Client: The target is an EF-hand domain-containing protein from Nocardia.

Target sequence: MRFDLLDANGDGVLEESDFLMLAERIITGLGEPPTSAKARALMASHRGYWQGLLAHADANGDGVVSRAEYLAAVTDSTSNAAYLRPYADAVAAICDRNDDGMIDRAEYTDYMRVVGFDADHAAAMFAKLDTAGTGRITATEWADVICRYYTNTAEDPIADLLTHA

Starting minibinder: QLSREERERLAREDANEAARLAREAGNEELYMFVIILYSFSAFGLFFRKSGNFPDFVRRKLEQ

In silico complex, binder last:
């Protein structure tokens, strides 16, 4: 499968540069000025999430996070929750282009396209998130959904995915 | 060796196929899981560096 082909330096680990490149793709793809307060907050949140993950997951102190170390960190819901929320909030904030605390369909669709999903997936996801049918979701609701799927539940599909991938 | 751009493109294709499989099966929670995990964090970055999302989804649909 493609799993073994994705390791850029052959060791199957995450590095800080991986997180920063993701943040830069979002900033560039949404057309956000890279010096804006939102762009700087997104970069800081990705660096903060990496530092939190590294502090709890880098068992051998080598400055990278292996698949096994990541698995241990995300199944420890206490550690994951401590650094996940600021990251989720920064993502929601950069999607909310007019700073009204709301994310509309067009804003959500732009974000989904930038992160790599086809437009029909963006539409389907937004419809599921907009349970009230108002055409908008709050930035807080979006951040809550992000956190729900990244914190441990009674079933842990993240652990299952990582062990069987 | 594949370039970083090629690896990211393949990971994006895998994430979209995984999402399509879950949606076609009518498994809404699995669909949300695929979308959210690929979109937002280090876990999504593992798929951009090493991923097998379609195979994971197929296995979950068999359960």
């Amino acid at each position: 499968m493609r799993f073994d082909l994705l390791d850029a330096n052959g060791d199957g680990v995450l590095e800080e540069s991986d997180f920063l490149m993701l943040a830069e793709r979002i900033i560039t793809g949404l057309g956000e000025p890279p010096t804006s307060a939102k762009a700087r907050a997104l970069m800081a949140s990705h660096r903060g999430y990496w530092q939190g993950l590294l502090a709890h997951a880098d068992a051998n102190g080598d400055g990278v996070v292996s698949r096994a170390e990541y698995l241990a960190a995300v199944t420890d819901s206490t550690s994951n929750a401590a650094y996940l929320r600021p990251y989720a909030d920064a993502v929601a904030a950069i999607c909310d282009r007019n700073d009204d605390g709301m994310i509309d369909r067009a804003e959500y669709t732009d974000y989904m396209r930038v992160v790599g999903f086809d437009a029909d997936h963006a539409a389907a996801m937004f419809a599921k998130l907009d349970t009230a049918g108002t055409g908008r979701i709050t930035a807080t609701e979006w951040a809550d959904v992000i956190c729900r799927y990244y914190t441990n539940t009674a079933e842990d599909p993240i652990a299952d995915l990582l062990t069987h991938a | 060796q594949l370039s970083r751009e090629e690896r990211e493109r393949l990971a994006r294709e895998d994430a979209n196929e995984a999402a399509r499989l879950a949606r076609e099966a009518g498994n809404e929670e699995l669909y949300m899981f695929v979308i959210i995990l690929y979109s937002f964090s280090a876990f999504g970055l593992f798929f951009r560096k090493s991923g097998n999302f379609p195979d994971f989804v197929r296995r979950k649909l068999e359960q």

Consultant: All structures and effects here come from computational prediction, not measurement.

Client: Round 1 is F43M/K60Y. The binder's loop residue Phe43 rests on target Tyr70, and Lys60, in helix 3, pairs with target Asp160. What happens?

Consultant: The pair is predicted to be neutral, so the start remains the incumbent. The pose shifts, but Met43 keeps Tyr70, and Tyr60 lies against target Pro157, Asp160 and Leu161. That packing may offset the lost salt bridge.

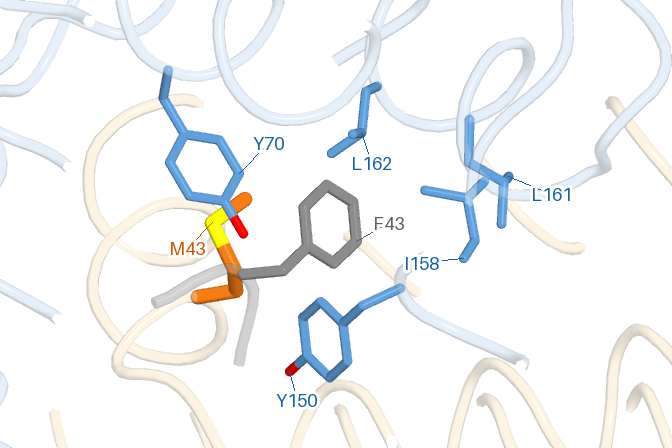
F43M near target Tyr70, with the old side chain gray, the new one orange and target residues blue. Dashes in these pictures mark polar contacts in a single prediction; the text counts only contacts that most of the models share.

Client: Round 2 is E28D/F33R/A42P. In binder helix 2, Glu28 grazes target Lys128, and Phe33 contacts target Tyr149, Pro157 and Ile158. Loop residue Ala42 brushes target Leu14 and Phe19.

Consultant: A predicted gain, and all three edits carry forward. Asp28 forms a salt bridge with Lys128, Arg33 forms one with target Asp156, and Pro42 settles against Leu14 and Phe19. Charge pairing and closer packing could each contribute.

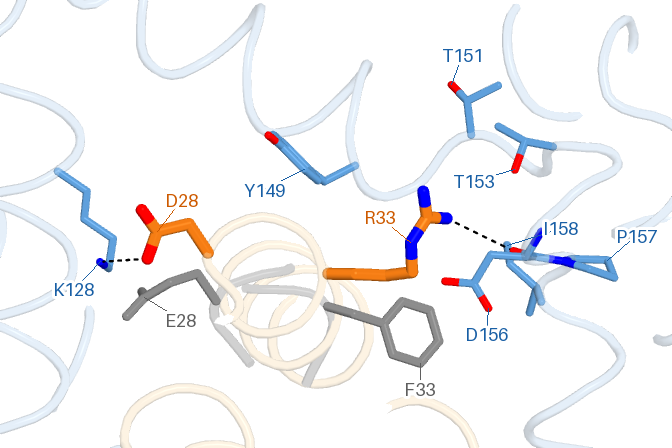
F33R and E28D with target Lys128, Tyr149 and Asp156.

Client: What about R33L/F47E in round 3? Binder Arg33 pairs with target Asp156, and loop residue Phe47 leans on target Arg2.

Consultant: They are predicted to be tolerated, and the incumbent stays. Leu33 contacts target Tyr149 and Pro157, while Glu47 hardly reaches the target. Nonpolar packing can apparently stand in for the salt bridge at 33.

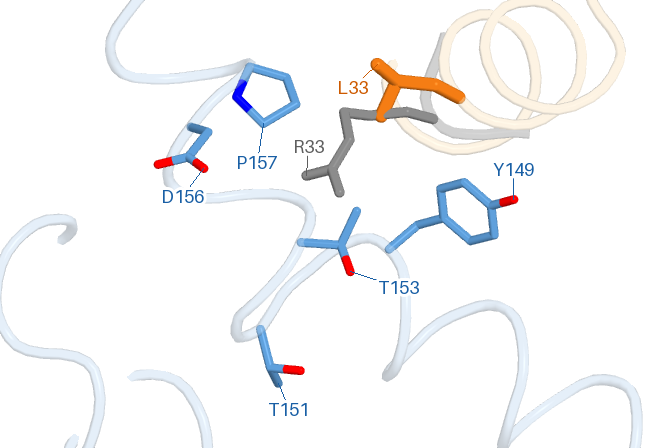
R33L with target Tyr149, Asp156 and Pro157.

Client: Round 4 is R12A/D28P/F43L. Arg12, in binder helix 1, touches target Gly116, Asp28 pairs with target Lys128, and Phe43 now lies against target Arg25.

Consultant: Predicted binding is weaker. Ala12 keeps Gly116 and Leu43 moves to target Tyr150, but Pro28 loses the salt bridge. Proline also lacks the backbone hydrogen that helices use, though no edit can be singled out.

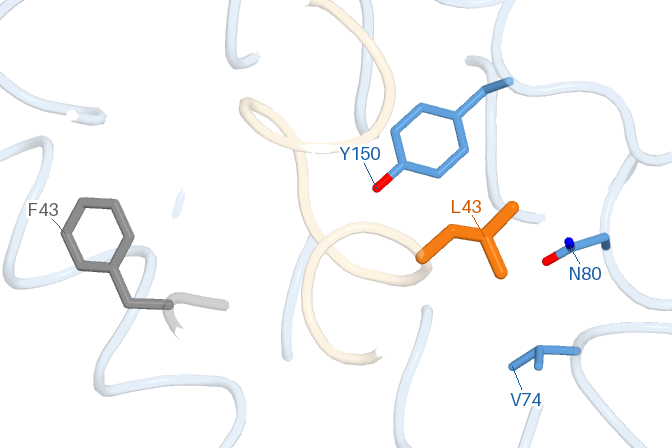
F43L near target Tyr150, with the old binder laid onto the new pose.

Client: Round 5 is V34S/L45M. Val34, in binder helix 2, skims target Phe117, and loop residue Leu45 contacts target Leu6, Tyr70 and Leu162.

Consultant: The combination is predicted to be deleterious. Ser34 still only skims Phe117, while Met45 moves to target Leu14 and Asp18 in a shifted pose. Giving up leucine's hydrophobic contacts may be the cost.

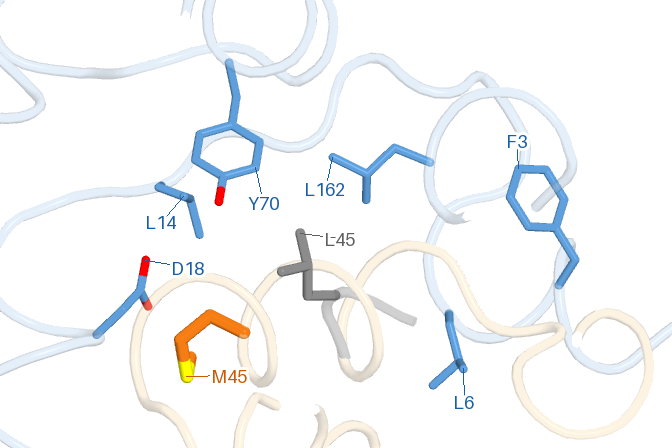
L45M with target Leu6, Leu14, Asp18 and Tyr70.

Client: In round 6, F46Y/F47W alters binder loop residues touching target Leu161 and Arg2, respectively.

Consultant: Predicted binding is about the same, so neither is kept. Tyr46 only brushes target Phe3, Asp4 and Asp7, and Trp47 finds no stable partner. The original contacts seem to contribute little in this design.

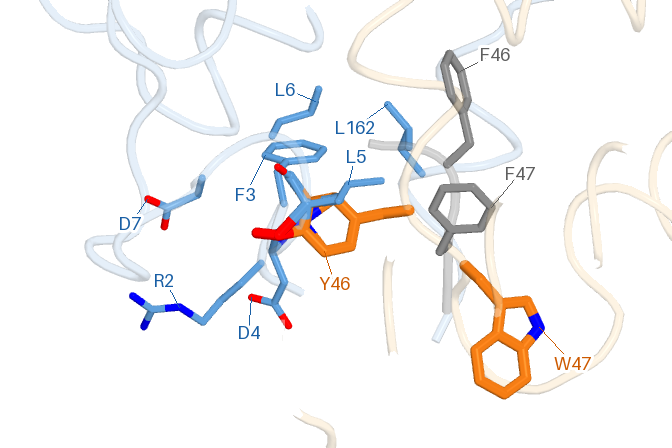
F46Y and F47W near target Arg2, Phe3, Asp4 and Asp7.

Client: Round 7 is A19V/M32D/K60R. Ala19, in binder helix 1, sits against target His121. Met32, in helix 2, contacts target Met125, Lys128 and Tyr149. Lys60 pairs with target Asp156 and Asp160.

Consultant: A large predicted loss. The pose shifts, Val19 adds target Phe117, Asp32 pairs with Lys128, and Arg60 pairs with target Glu155 and Asp160. A charge beside Met125 may be costly despite its salt bridge. Valine may also crowd His121, which loses contact with binder Asn16.

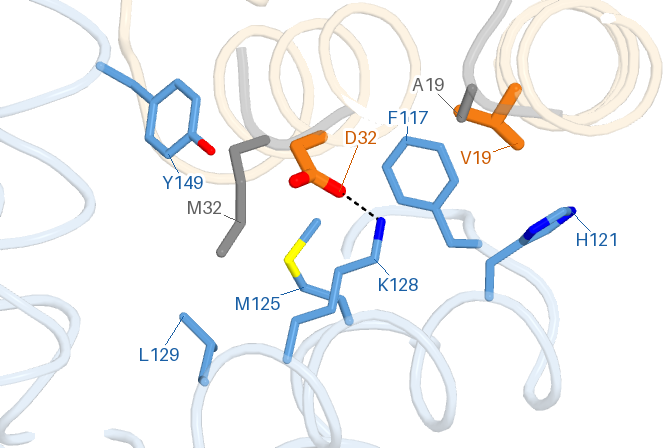
M32D and A19V with target Phe117, His121, Met125 and Lys128.

Client: Round 8 is D14Q/N16E/M32F. In binder helix 1, Asp14 has no lasting contact, while Asn16 hydrogen-bonds to the backbone of target Gly116 and Asp118. Met32 lies on target Met125, Lys128 and Tyr149.

Consultant: This set is predicted to be very damaging. The pose shifts, Gln14 stays unengaged and Phe32 keeps methionine's partners. Glu16 loses the Gly116 bond and brings a negative charge close to Asp118, making it the likeliest cause.

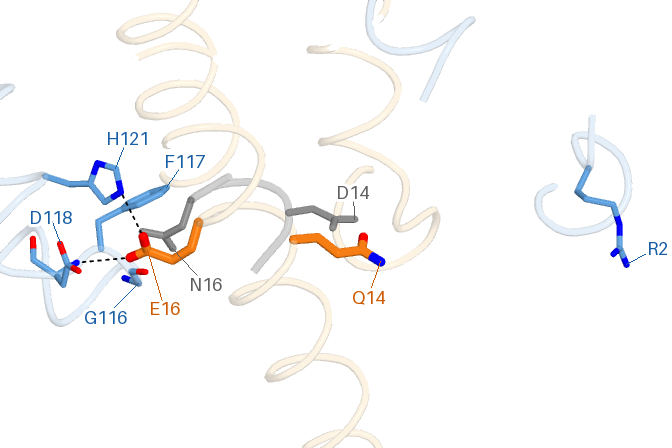
N16E and D14Q with target Gly116, Asp118 and His121.

Client: Round 9 puts L10E/R12I/A19L in binder helix 1. Leu10 has no regular partner, Arg12 touches target Gly116, and Ala19 touches target His121.

Consultant: Predicted binding is much weaker. Glu10 remains free, Ile12 keeps Gly116, and Leu19 contacts target Phe117 and His121. Binder Arg23 loses its hydrogen bond to His121, so extra bulk at 19 may again be disturbing its neighbors.

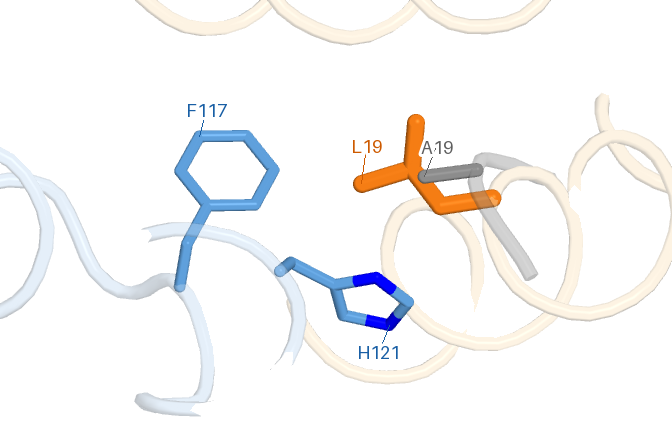
A19L with target Phe117 and His121.

Client: And D14E/L37M/K49S in round 10? Binder Asp14 is unengaged, Leu37 in helix 2 contacts target Tyr150 and Ile158, and loop residue Lys49 touches target Met1.

Consultant: These are predicted to be neutral, leaving the incumbent in place. Glu14 and Ser49 make no consistent contact. Met37 retains Ile158, suggesting that another flexible hydrophobic side chain can serve there.

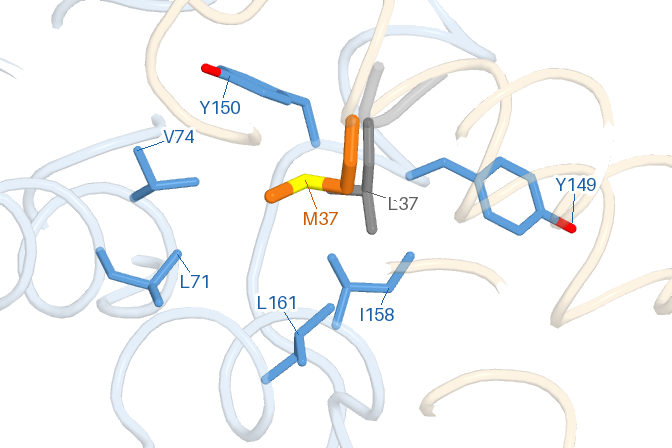
L37M with target Tyr150 and Ile158.

Client: Round 11 is M32F/R59K. Binder Met32 contacts target Met125, Lys128 and Tyr149, while Arg59, in helix 3, has no steady partner.

Consultant: The pair is predicted to be beneficial, and both edits join the incumbent. Phe32 keeps those contacts and adds target Leu129, while Lys59 remains unengaged. The ring probably fills this largely hydrophobic patch better, though it is not tested alone. That also suggests round 8's loss stems from its other edits.

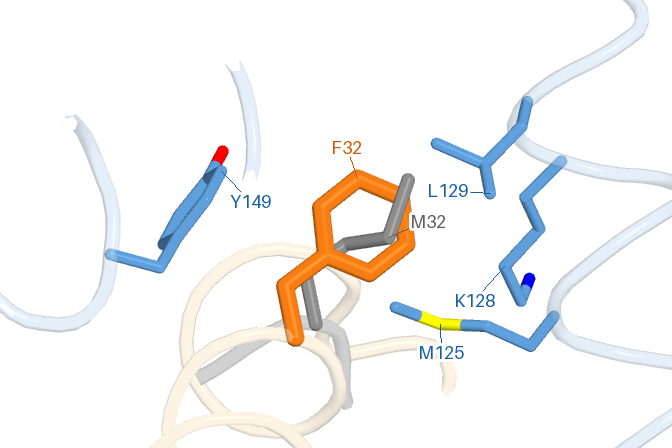
M32F with target Met125, Lys128, Leu129 and Tyr149.

Client: Round 12 is V34T/S39A/F43L. Binder Val34 grazes target Phe117, Ser39 at the end of helix 2 touches target Val115, and Phe43 rests on target Leu22 and Arg25.

Consultant: The predicted loss is large. Thr34 drifts out of contact, Ala39 keeps Val115, and Leu43 moves to target Tyr70 and Ile158. Binder helix 1 also loses contacts with target Phe3 and Leu5, so the changes may alter how the whole binder sits.

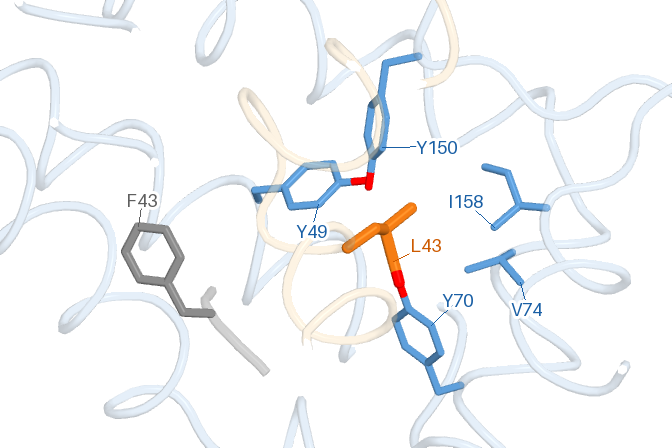
F43L near target Tyr70 and Ile158, with the old binder laid onto the new pose.

Client: Round 13 is R12A/Y31F/S39A. Binder Arg12 and Ser39 touch target Gly116 and Val115, respectively. Tyr31, in helix 2, hydrogen-bonds to target His121 and contacts Ala124, Met125 and Lys128.

Consultant: Predicted binding weakens. Ala12 barely reaches Gly116, and Ala39 keeps Val115. Phe31 retains most of the packing but, lacking a hydroxyl, loses the hydrogen bonds to His121. That is a plausible cause, although both alanine edits also appear in earlier losses.

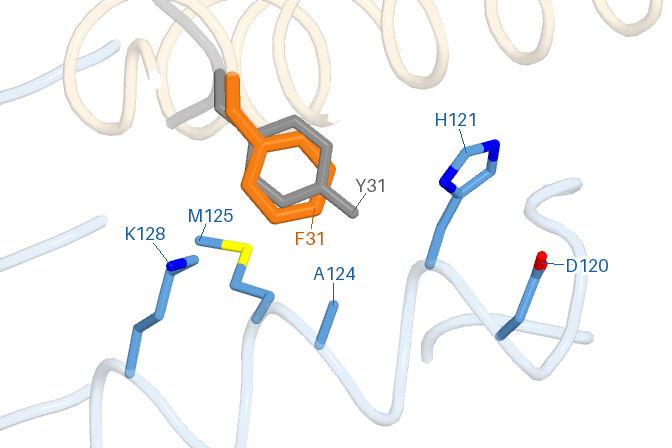
Y31F with target His121, Ala124, Met125 and Lys128.

Client: Round 14 is E8Q/D28N/R33K. The binder's Glu8 in helix 1, Asp28 and Arg33 form salt bridges with target Arg25, Lys128 and Asp156, respectively.

Consultant: They are predicted to be strongly deleterious. In a shifted pose, Gln8 touches target Met21 and Asn28 loses contact. Lys33 keeps its salt bridge but lacks arginine's hydrogen bonds to the backbone of target Tyr149 and Thr151. Since the set with leucine at 33 is tolerated, neutralizing the two acids seems the likelier cause.

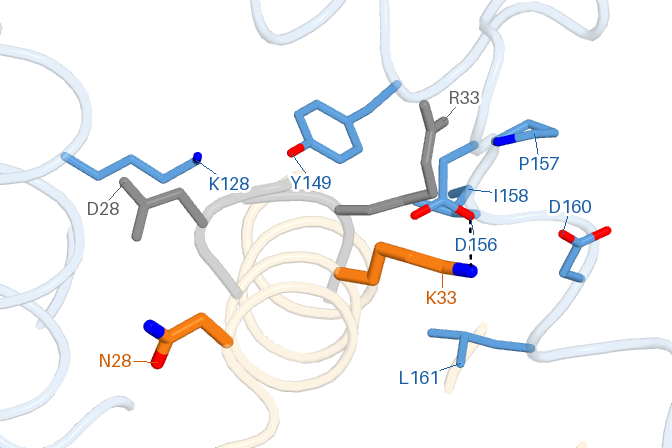
R33K and D28N with target Lys128, Tyr149 and Asp156.

Client: Round 15 is N16K/A19Q. Binder Asn16 hydrogen-bonds to the backbone of target Gly116 and Asp118, and both it and Ala19 contact target His121.

Consultant: Predicted binding is far weaker. No reliable pose emerges, so there are no new contacts to interpret. Longer side chains may simply not fit here, consistent with the earlier rounds at both positions.

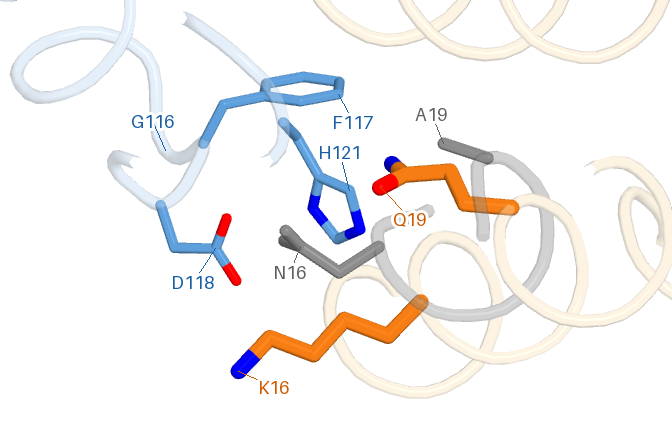
N16K and A19Q with target Gly116, Phe117, Asp118 and His121.

Client: Round 16 is R33A/V34E/G51F. Binder Arg33 engages target Tyr149, Thr151, Asp156 and Leu161. Val34 skims target Phe117, and loop residue Gly51 skims target Arg2.

Consultant: A heavy predicted loss follows. The pose shifts, Ala33 touches only target Ile158, Glu34 still skims Phe117, and Phe51 finds no partner. Alanine may be too small to replace arginine's contacts. The other two edits could disturb the binder's own fold, but the contacts cannot settle that.

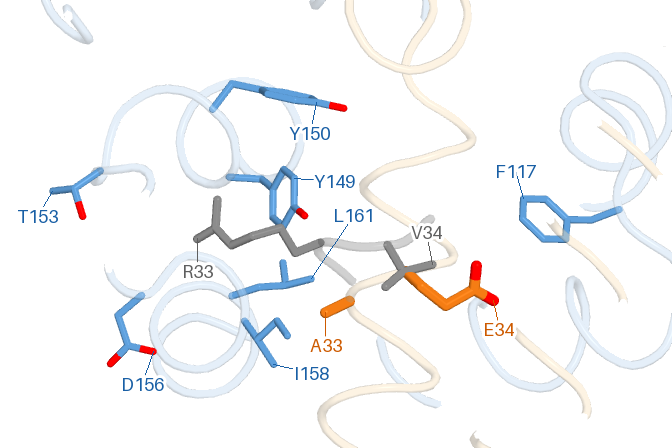
R33A and V34E with target Phe117, Tyr149, Asp156 and Ile158.

Client: Round 17 is F43L/K60I. Binder Phe43 lies on target Leu22 and Arg25, and Lys60 pairs with target Asp156.

Consultant: The pair is predicted to be damaging. The pose shifts, Leu43 moves to target Tyr70 and Leu71, and Ile60 trades the salt bridge for target Pro157, Ile158 and Leu161. A similar trade at 60 is neutral in round 1, whereas every set containing Leu43 loses, so leucine is the stronger suspect.

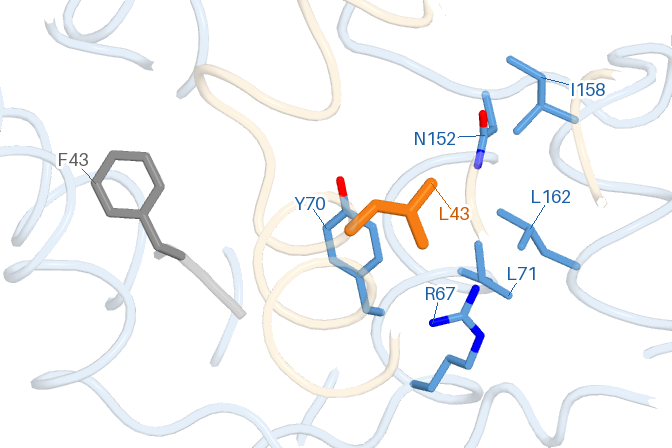
F43L near target Tyr70 and Leu71, with the old binder laid onto the new pose.

Client: Which design comes out best?

Consultant: The round 11 design, carrying E28D/M32F/F33R/A42P/R59K. Its predicted binding is much stronger than the start's, and its modelled interface is confident.

Final sequence: QLSREERERLAREDANEAARLAREAGNDELYFRVIILYSFSPFGLFFRKSGNFPDFVRKKLEQ

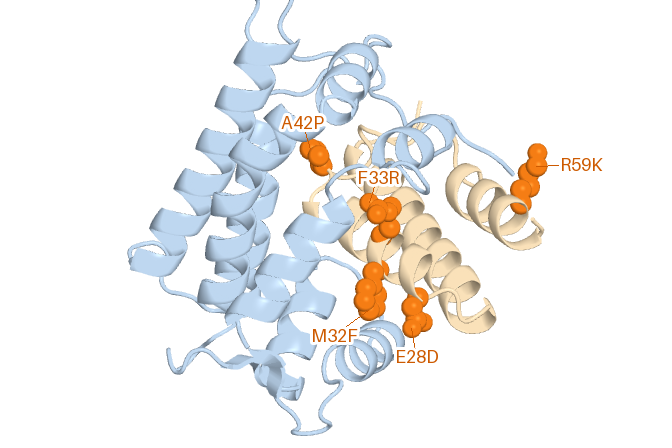
The final complex, with the target pale blue, the binder pale orange and side chains that differ from the start as orange spheres.

Client: So what does this target want from a binder?

Consultant: The predictions favor a hydrophobic face on binder helix 2, with Phe32 against target Met125, Leu129 and Tyr149, and Leu37 or methionine against target Ile158. Binder Ile35, Ile36 and Phe40 complete that face but are never varied. In the following loop, Pro42, Phe43 and Leu45 cover target Leu14, Asp18, Phe19 and Leu22.

Around target Gly116 to His121, they favor a close fit from binder Asn16 and the small Ala19, plus the hydroxyl of Tyr31. At the edges, they favor acids at binder positions 8 and 28, facing target Arg25 and Lys128. Arg33 suits target Asp156, although leucine appears acceptable, and binder positions 46, 47 and 49 look more forgiving.

Because edits always come in groups, the cautions are inferences. The predictions argue against longer side chains at binder positions 16 and 19, an acid at 32, polar residues at 34, leucine at 43, and removing the charges at 8 and 28.